# Fitting a helical minibinder to a LexA-domain protein

How does a small protein cover an oily surface while accommodating the charges around it? That was the problem posed by the LexA repressor DNA-binding domain-containing protein from unclassified Candidatus Saccharibacteria, whose largely helical site mixed aliphatic and aromatic side chains with glutamate, lysine and arginine. All structures and binding effects described here were computed, and none was measured.

Target sequence, possibly one domain of the protein: MNASPQNPRATKKQHELLSFIDGFIKGNGYGPSYREVMRALEYKSVSTVAAHINSLIAKGYLEKTDTSARSLRMAHMPESEQPHSAWLRQALRQKRTTLRTVDTATSREQVAAIDTVARLFDITL

Starting binder, 63 residues in three helices: MDAVYRFFFSKFERLSPSERRELRRRMRRLMRSRGYRIPFDSEDSPAYDHYLLYGFLKIVLRN

Folding the sequences together gives this model.
């Protein structure tokens, strides 16, 4: 019997899914259909999308208010716990680490911009 | 990117006027150093801030 260590971090796919849904709702005022999710994120089928959505609902990240195709919504949670904020923090951290291995005027400018954003947005890198 | 951008811009909107000016200054410097034009006559438009912040994300989050 194989015992794998628990990985507490959300997968890149889970972050992408939540980020797409959040942006779609903010841009349109209603939730995307599962077909729109499938096409935007290149899933193989609507059934795969539904399985992922159901998992995220069970975990408390998403909710569905009725049976309508447009009723998918982000669950109410503090801004600091939203998945796209964690994704942004990690993406900035990774880019900053990469840029620090290259010491040019251009890379220093990018690091300075990242550091300014982190400080002003209260993001711990 | 659209959801990440909307989150990023919401953080910007919560900054004080002096913090916004500092961030705009940094973003302008980065964009000009990479050869981008800033085709705006003034900073009074929400489109100006949109352009700078989107430009930052494109530069930093693209490989």
């Amino acid at each position: 019997m194989n015992a794998s260590p628990q990985n507490p971090r959300a997968t890149k796919k889970q972050h992408e899914l939540l980020s797409f849904i959040d942006g779609f709702i903010k841009g349109n005022g209603y939730g995307p259909s599962y077909r729109e999710v499938m096409r935007a994120l290149e899933y193989k089928s609507v059934s795969t999308v539904a399985a992922h959505i159901n998992s995220l609902i069970a975990k408390g990240y998403l909710e569905k208010t009725d049976t309508s195709a447009r009723s998918l919504r982000m669950a109410h949670m503090p801004e600091s716990e939203q998945p796209h904020s964690a994704w942004l923090r990690q993406a900035l951290r990774q880019k900053r680490t990469t840029l620090r291995t290259v010491d040019t005027a251009t890379s220093r400018e990018q690091v300075a911009a990242i550091d300014t954003v982190a400080r002003l947005f209260d993001i711990t890198l | 990117m659209d959801a990440v951008y909307r989150f990023f811009f919401s953080k910007f909107e919560r900054l004080s006027p002096s913090e916004r000016r500092e961030l705009r200054r940094r973003m302008r410097r980065l964009m000009r150093s990479r050869g981008y034009r800033i085709p705006f006559d003034s900073e009074d438009s929400p489109a100006y801030d949109h352009y700078l912040l989107y430009g930052f994300l494109k530069i930093v989050l693209r490989n």

Each variant was made from the best design so far, called the template, and compared with it. Swaps always refer to the binder.

## 1. R29Q

With R29Q, affinity for the target was predicted to decrease. R29, in helix 2, had packed against the target's E109 and formed a salt bridge with it, whereas glutamine only grazed it. Losing the charge pair probably mattered, although the binder also shifted and lost its R14 salt bridge to target E79. The template kept R29.

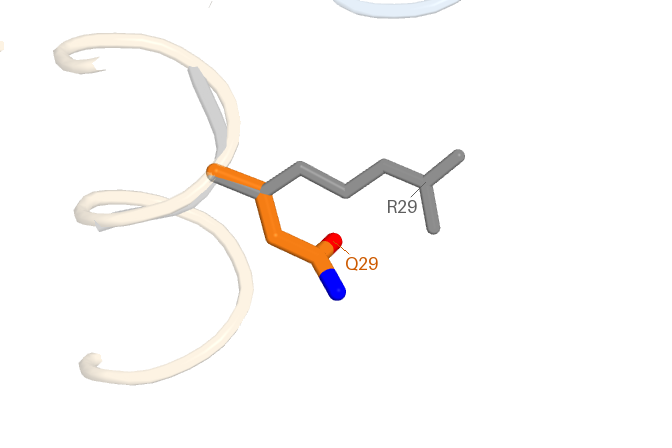
R29Q, with the old side chain gray and the new one orange; target residues, blue in these close-ups, are too distant to appear. Only one of the repeated predictions is pictured each time, with dashes for its possible hydrogen bonds; the text goes by what most predictions agree on, which may be fewer bonds.

## 2. S10R and S18A

Checked in silico, S10R with S18A looked like an upgrade. Neither position 10 in helix 1 nor position 18 in helix 2 touched the target steadily, before or after. The binder moved, parting its F8 from target L88 and its R14 from target E79, so the contacts did not explain the gain. Both swaps entered the template.

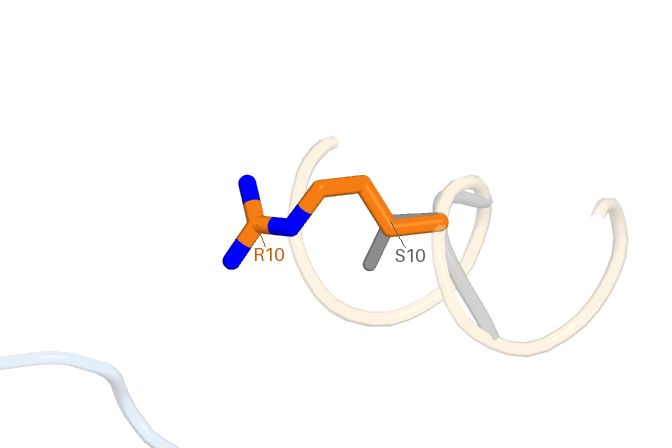
S10R, with no target residue near enough to draw.

## 3. A3H and V60D

Predicted binding strength for the A3H and V60D variant was far below the template's, and no reliable pose emerged. A3, in helix 1, had rested on target H84, and V60, in helix 3, on target K95 and I114. Aspartate may have been costly to bury beside isoleucine, or histidine may have crowded its neighbor. Both were dropped.

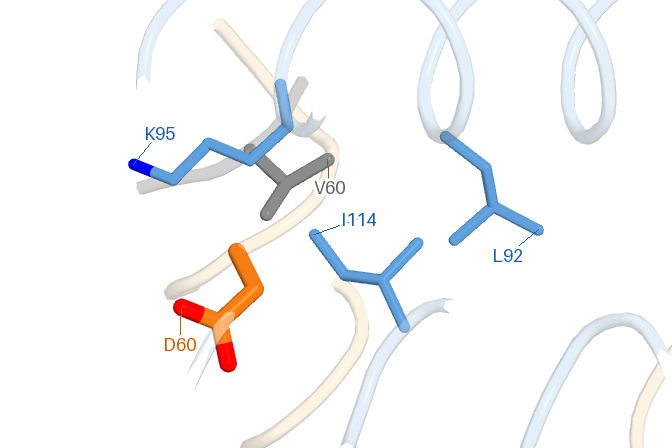
V60D with target L92, K95 and I114.

## 4. R26M and A47F

When R26M and A47F were made, modelled binding became much poorer. R26, in helix 2, had lain across target A112, A113 and T116, hydrogen-bonding to the threonine. Methionine, which lacks arginine's hydrogen-bond donors, kept only A113. Position 47, in helix 3, had no steady contact either way. That made R26M the likelier cause, though it was not tested alone. The pair was discarded.

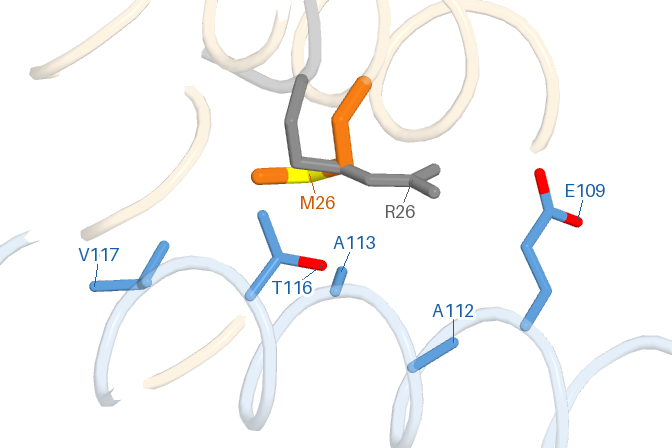
R26M with target E109, A112, A113, T116 and V117.

## 5. L30Q and N63K

For predicted binding, L30Q with N63K was highly detrimental, leaving no dependable pose. L30, in helix 2, had packed against target E109, Q110 and A113, while the terminal N63 brushed target K95. A partly buried amide at 30 or repulsion between lysines could have been responsible. Neither swap was kept.

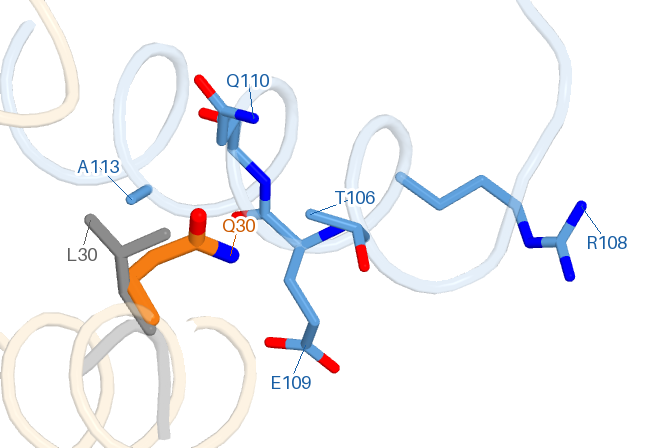
L30Q overlaid on the earlier pose, with target T106, R108, E109, Q110 and A113.

## 6. E13R

With E13R, computed affinity fell sharply. E13, in helix 1, had only skimmed target K26, and arginine found no steady partner. The binder shifted, gaining packing on target L88, L92 and T116 while helix 2 lost packing on target A112 and E109. The local contacts gave little reason for so large a drop. The template stood.

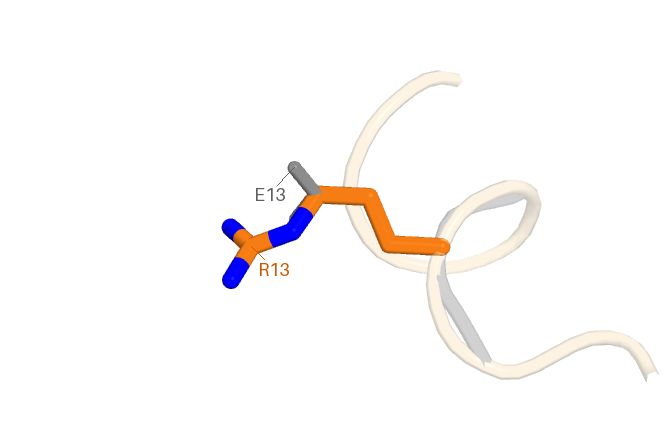
E13R, with no target residue within drawing range.

## 7. P39G

In the simulation, P39G looked like a wash. The loop between helices 2 and 3 exchanged a rigid residue for a flexible one, and the pose moved, but neither residue held a target contact. Proline's stiffness was apparently dispensable, yet the swap offered no gain and was not adopted.

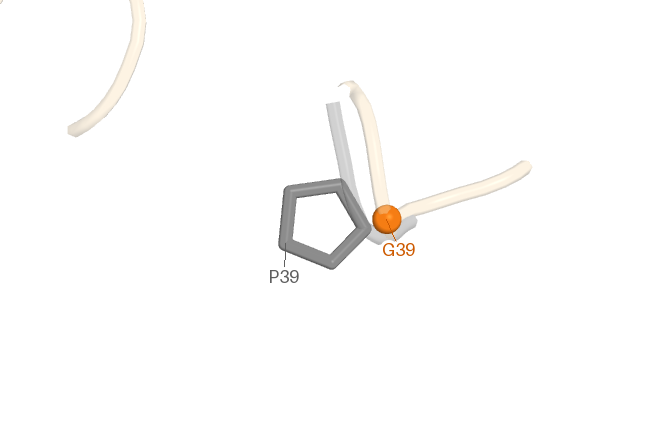
P39G, with no target residue nearby.

## 8. R34W and P39W

Modelled binding strength for the R34W and P39W variant was much lower than the template's, and its placement was uncertain. R34, in helix 2, had lightly touched target T106 and Q110, while P39 had no steady partner. Bulky indole rings may have disturbed this polar edge or the binder's own loop. Both swaps were set aside.

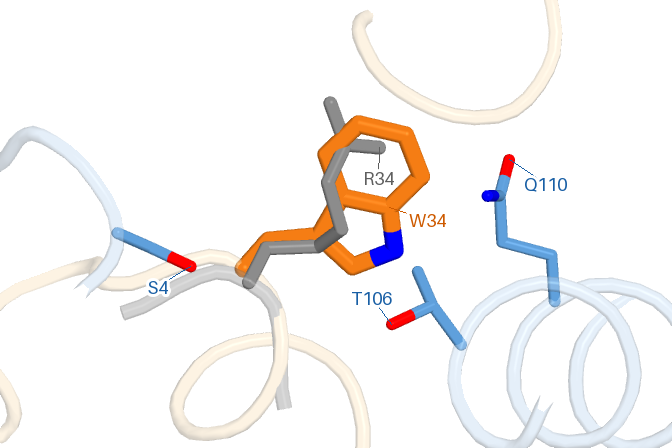
R34W overlaid on the earlier pose, with target S4, T106 and Q110.

## 9. F56R

Once F56R was made, binding was expected to be far poorer, and no convincing pose remained. F56, in helix 3, had nestled among target L92, A113, I114 and V117. These nonpolar side chains suit a phenyl ring but cannot replace the water around a charged group, which probably explained the loss. F56 stayed.

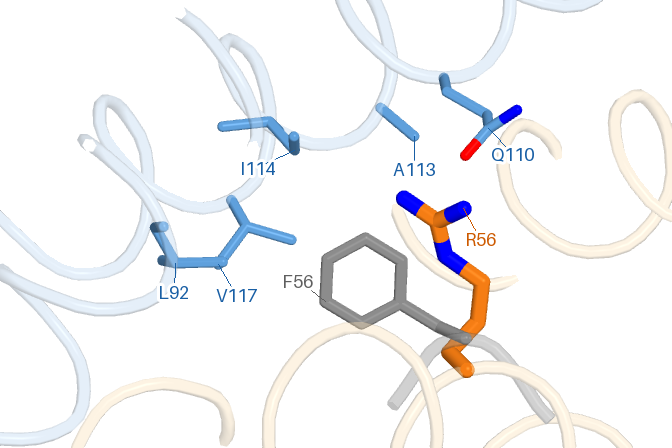
F56R overlaid on the earlier pose, with target L92, Q110, A113, I114 and V117.

## 10. L15F

For computed binding, L15F was severely detrimental, and the binder found no trustworthy position. L15, in the loop between helices 1 and 2, had packed against target L120 and F121. Phenylalanine is also hydrophobic, so the trouble was probably fitting a larger, flat ring into a space suited to leucine. L15 was retained.

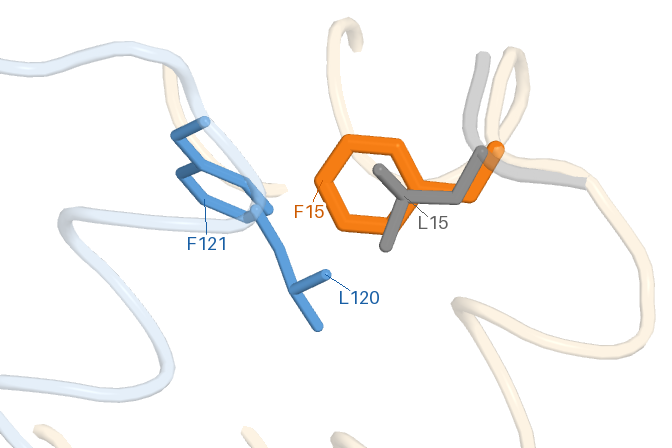
L15F overlaid on the earlier pose, with target L120 and F121.

## 11. Y54Q

With Y54Q, affinity was predicted to stay put. Neither residue at this helix 3 position made a steady target contact, which may explain the tolerance. A shift returned binder F8 to target L88 without clear benefit, and the template was unchanged.

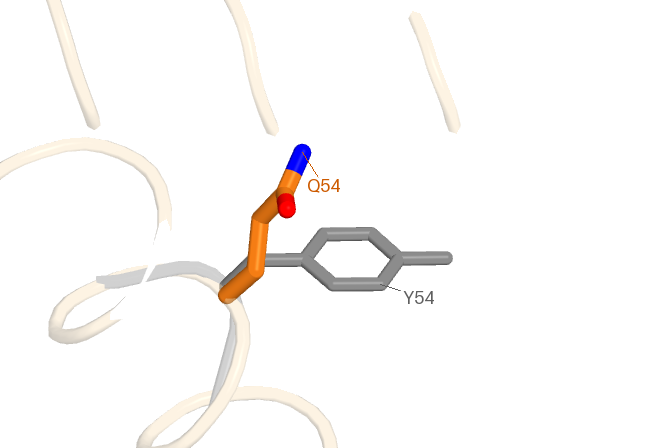
Y54Q, with no target residue close enough to show.

## 12. S33D and P39S

Checked computationally, S33D with P39S looked like a major downgrade. S33, in helix 2, had packed against target E109, and aspartate placed a negative charge beside that glutamate. Binder R26 also lost target A112. Position 39 still had no steady contact and had tolerated glycine, so repulsion at 33 was the likelier, though unproven, explanation. Both were rejected.

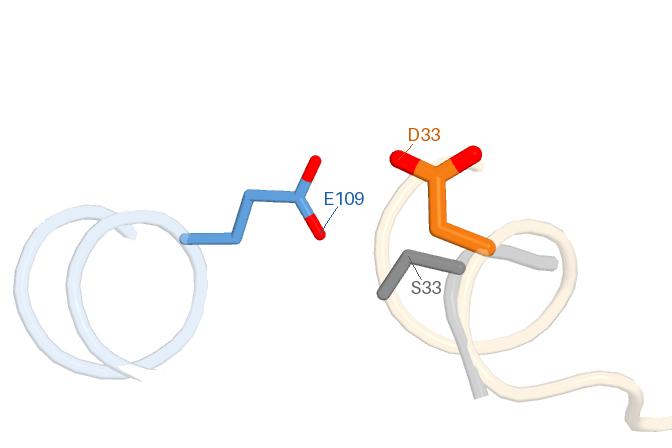
S33D beside target E109.

## 13. V4R and K11R

Predicted binding strength for the V4R and K11R variant was higher than the template's. Both lay in helix 1. R4 packed on target W87 as valine had, and R11 kept lysine's contact with target F121 while adding a hydrogen bond to its backbone. Arginine can both lie against rings and donate hydrogen bonds, which may have suited these positions.

In the shifted pose, binder F7 gained target M77 and E81, and binder F8 regained L88, while binder L23 lost F121. Neither swap could claim the credit alone, and both joined the template.

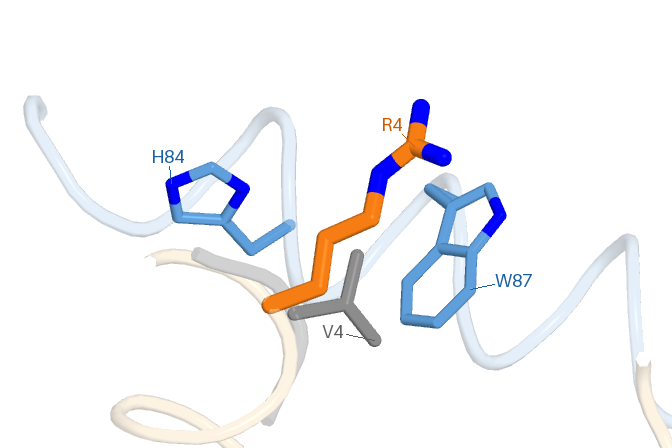
V4R with target H84 and W87.

## 14. F7Y

When F7Y was made, modelled binding was comparable. Tyrosine preserved this helix 1 position's packing on target E81, H84, S85 and L88, but lost M77. The shared ring seemed to do the work, with no evident gain from the hydroxyl. The template kept F7.

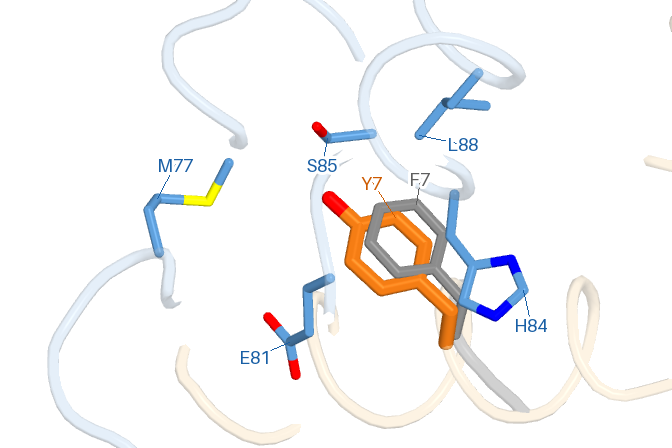
F7Y with target M77, E81, H84, S85 and L88.

## 15. L30A

For predicted binding, L30A was beneficial. Alanine kept target Q110 but gave up E109 and A113. As the binder shifted, its S33 gained packing and a backbone hydrogen bond with target T106, suggesting that the smaller side chain let helix 2 settle differently.

The gain came despite binder R34 approaching the like-charged target K95, and despite lost packing of binder F7, F8 and L23 on target M77, V117 and L120, respectively. A30 entered the template.

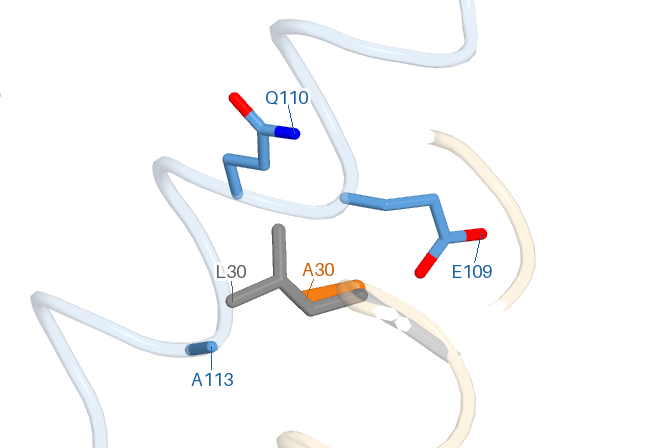
L30A with target E109, Q110 and A113.

## 16. E13R and Y54Q

With E13R and Y54Q together, computed affinity stayed about level. Neither position had a steady target contact before or after. E13R alone had fared very poorly on an earlier template, so its effect apparently depended on the surrounding sequence, in a way the contacts did not explain. The pair was not carried forward.

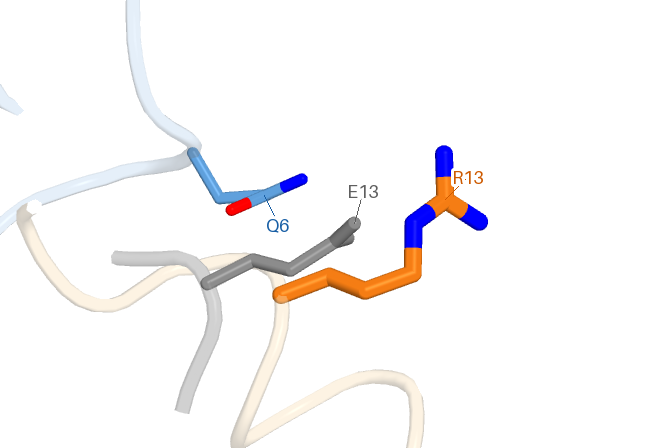
E13R with target Q6.

## What this target wanted from a binder

The best design was variant 15, carrying V4R, S10R, K11R, S18A and L30A. Its interface was modelled with confidence, and it was predicted to bind far better than the starting binder.

Final sequence: MDARYRFFFRRFERLSPAERRELRRRMRRAMRSRGYRIPFDSEDSPAYDHYLLYGFLKIVLRN

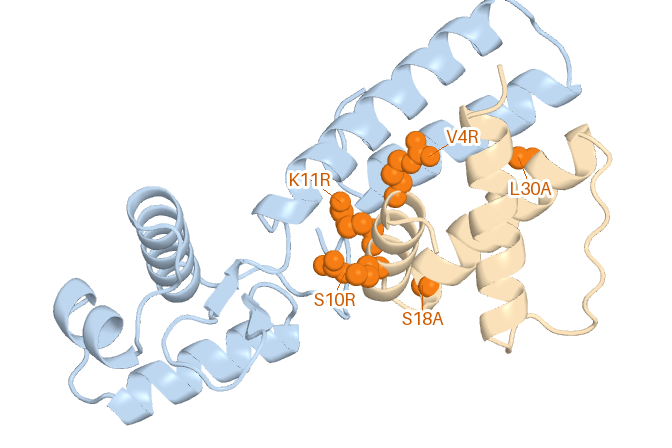
The final complex, with the target pale blue, the binder pale orange and the changed side chains as orange spheres.

The predictions favored a well-fitted hydrophobic center: binder F56 on target A113, I114 and V117, leucine at 15 on target L120 and F121, and phenylalanine or tyrosine at 7 beside target H84 and L88. Binder F8, L23, V60 and L61 extended that nonpolar surface.

Around it, they favored arginines with partners: binder R29 with target E109, R26 along target A112, A113 and T116, and, as a pair, R4 and R11 on target W87 and F121. In the final model, binder R10 also formed a salt bridge with target E81, as did binder E22 with target R119. Alanine was preferred to leucine at 30, with binder S33 meeting target T106.

The clearest things to avoid were arginine at 56, phenylalanine at 15 and loss of the charge at 29. Aspartate at 33 or 60, methionine at 26, glutamine at 30 and tryptophan at 34 were also suspect, though each was tried only alongside another swap.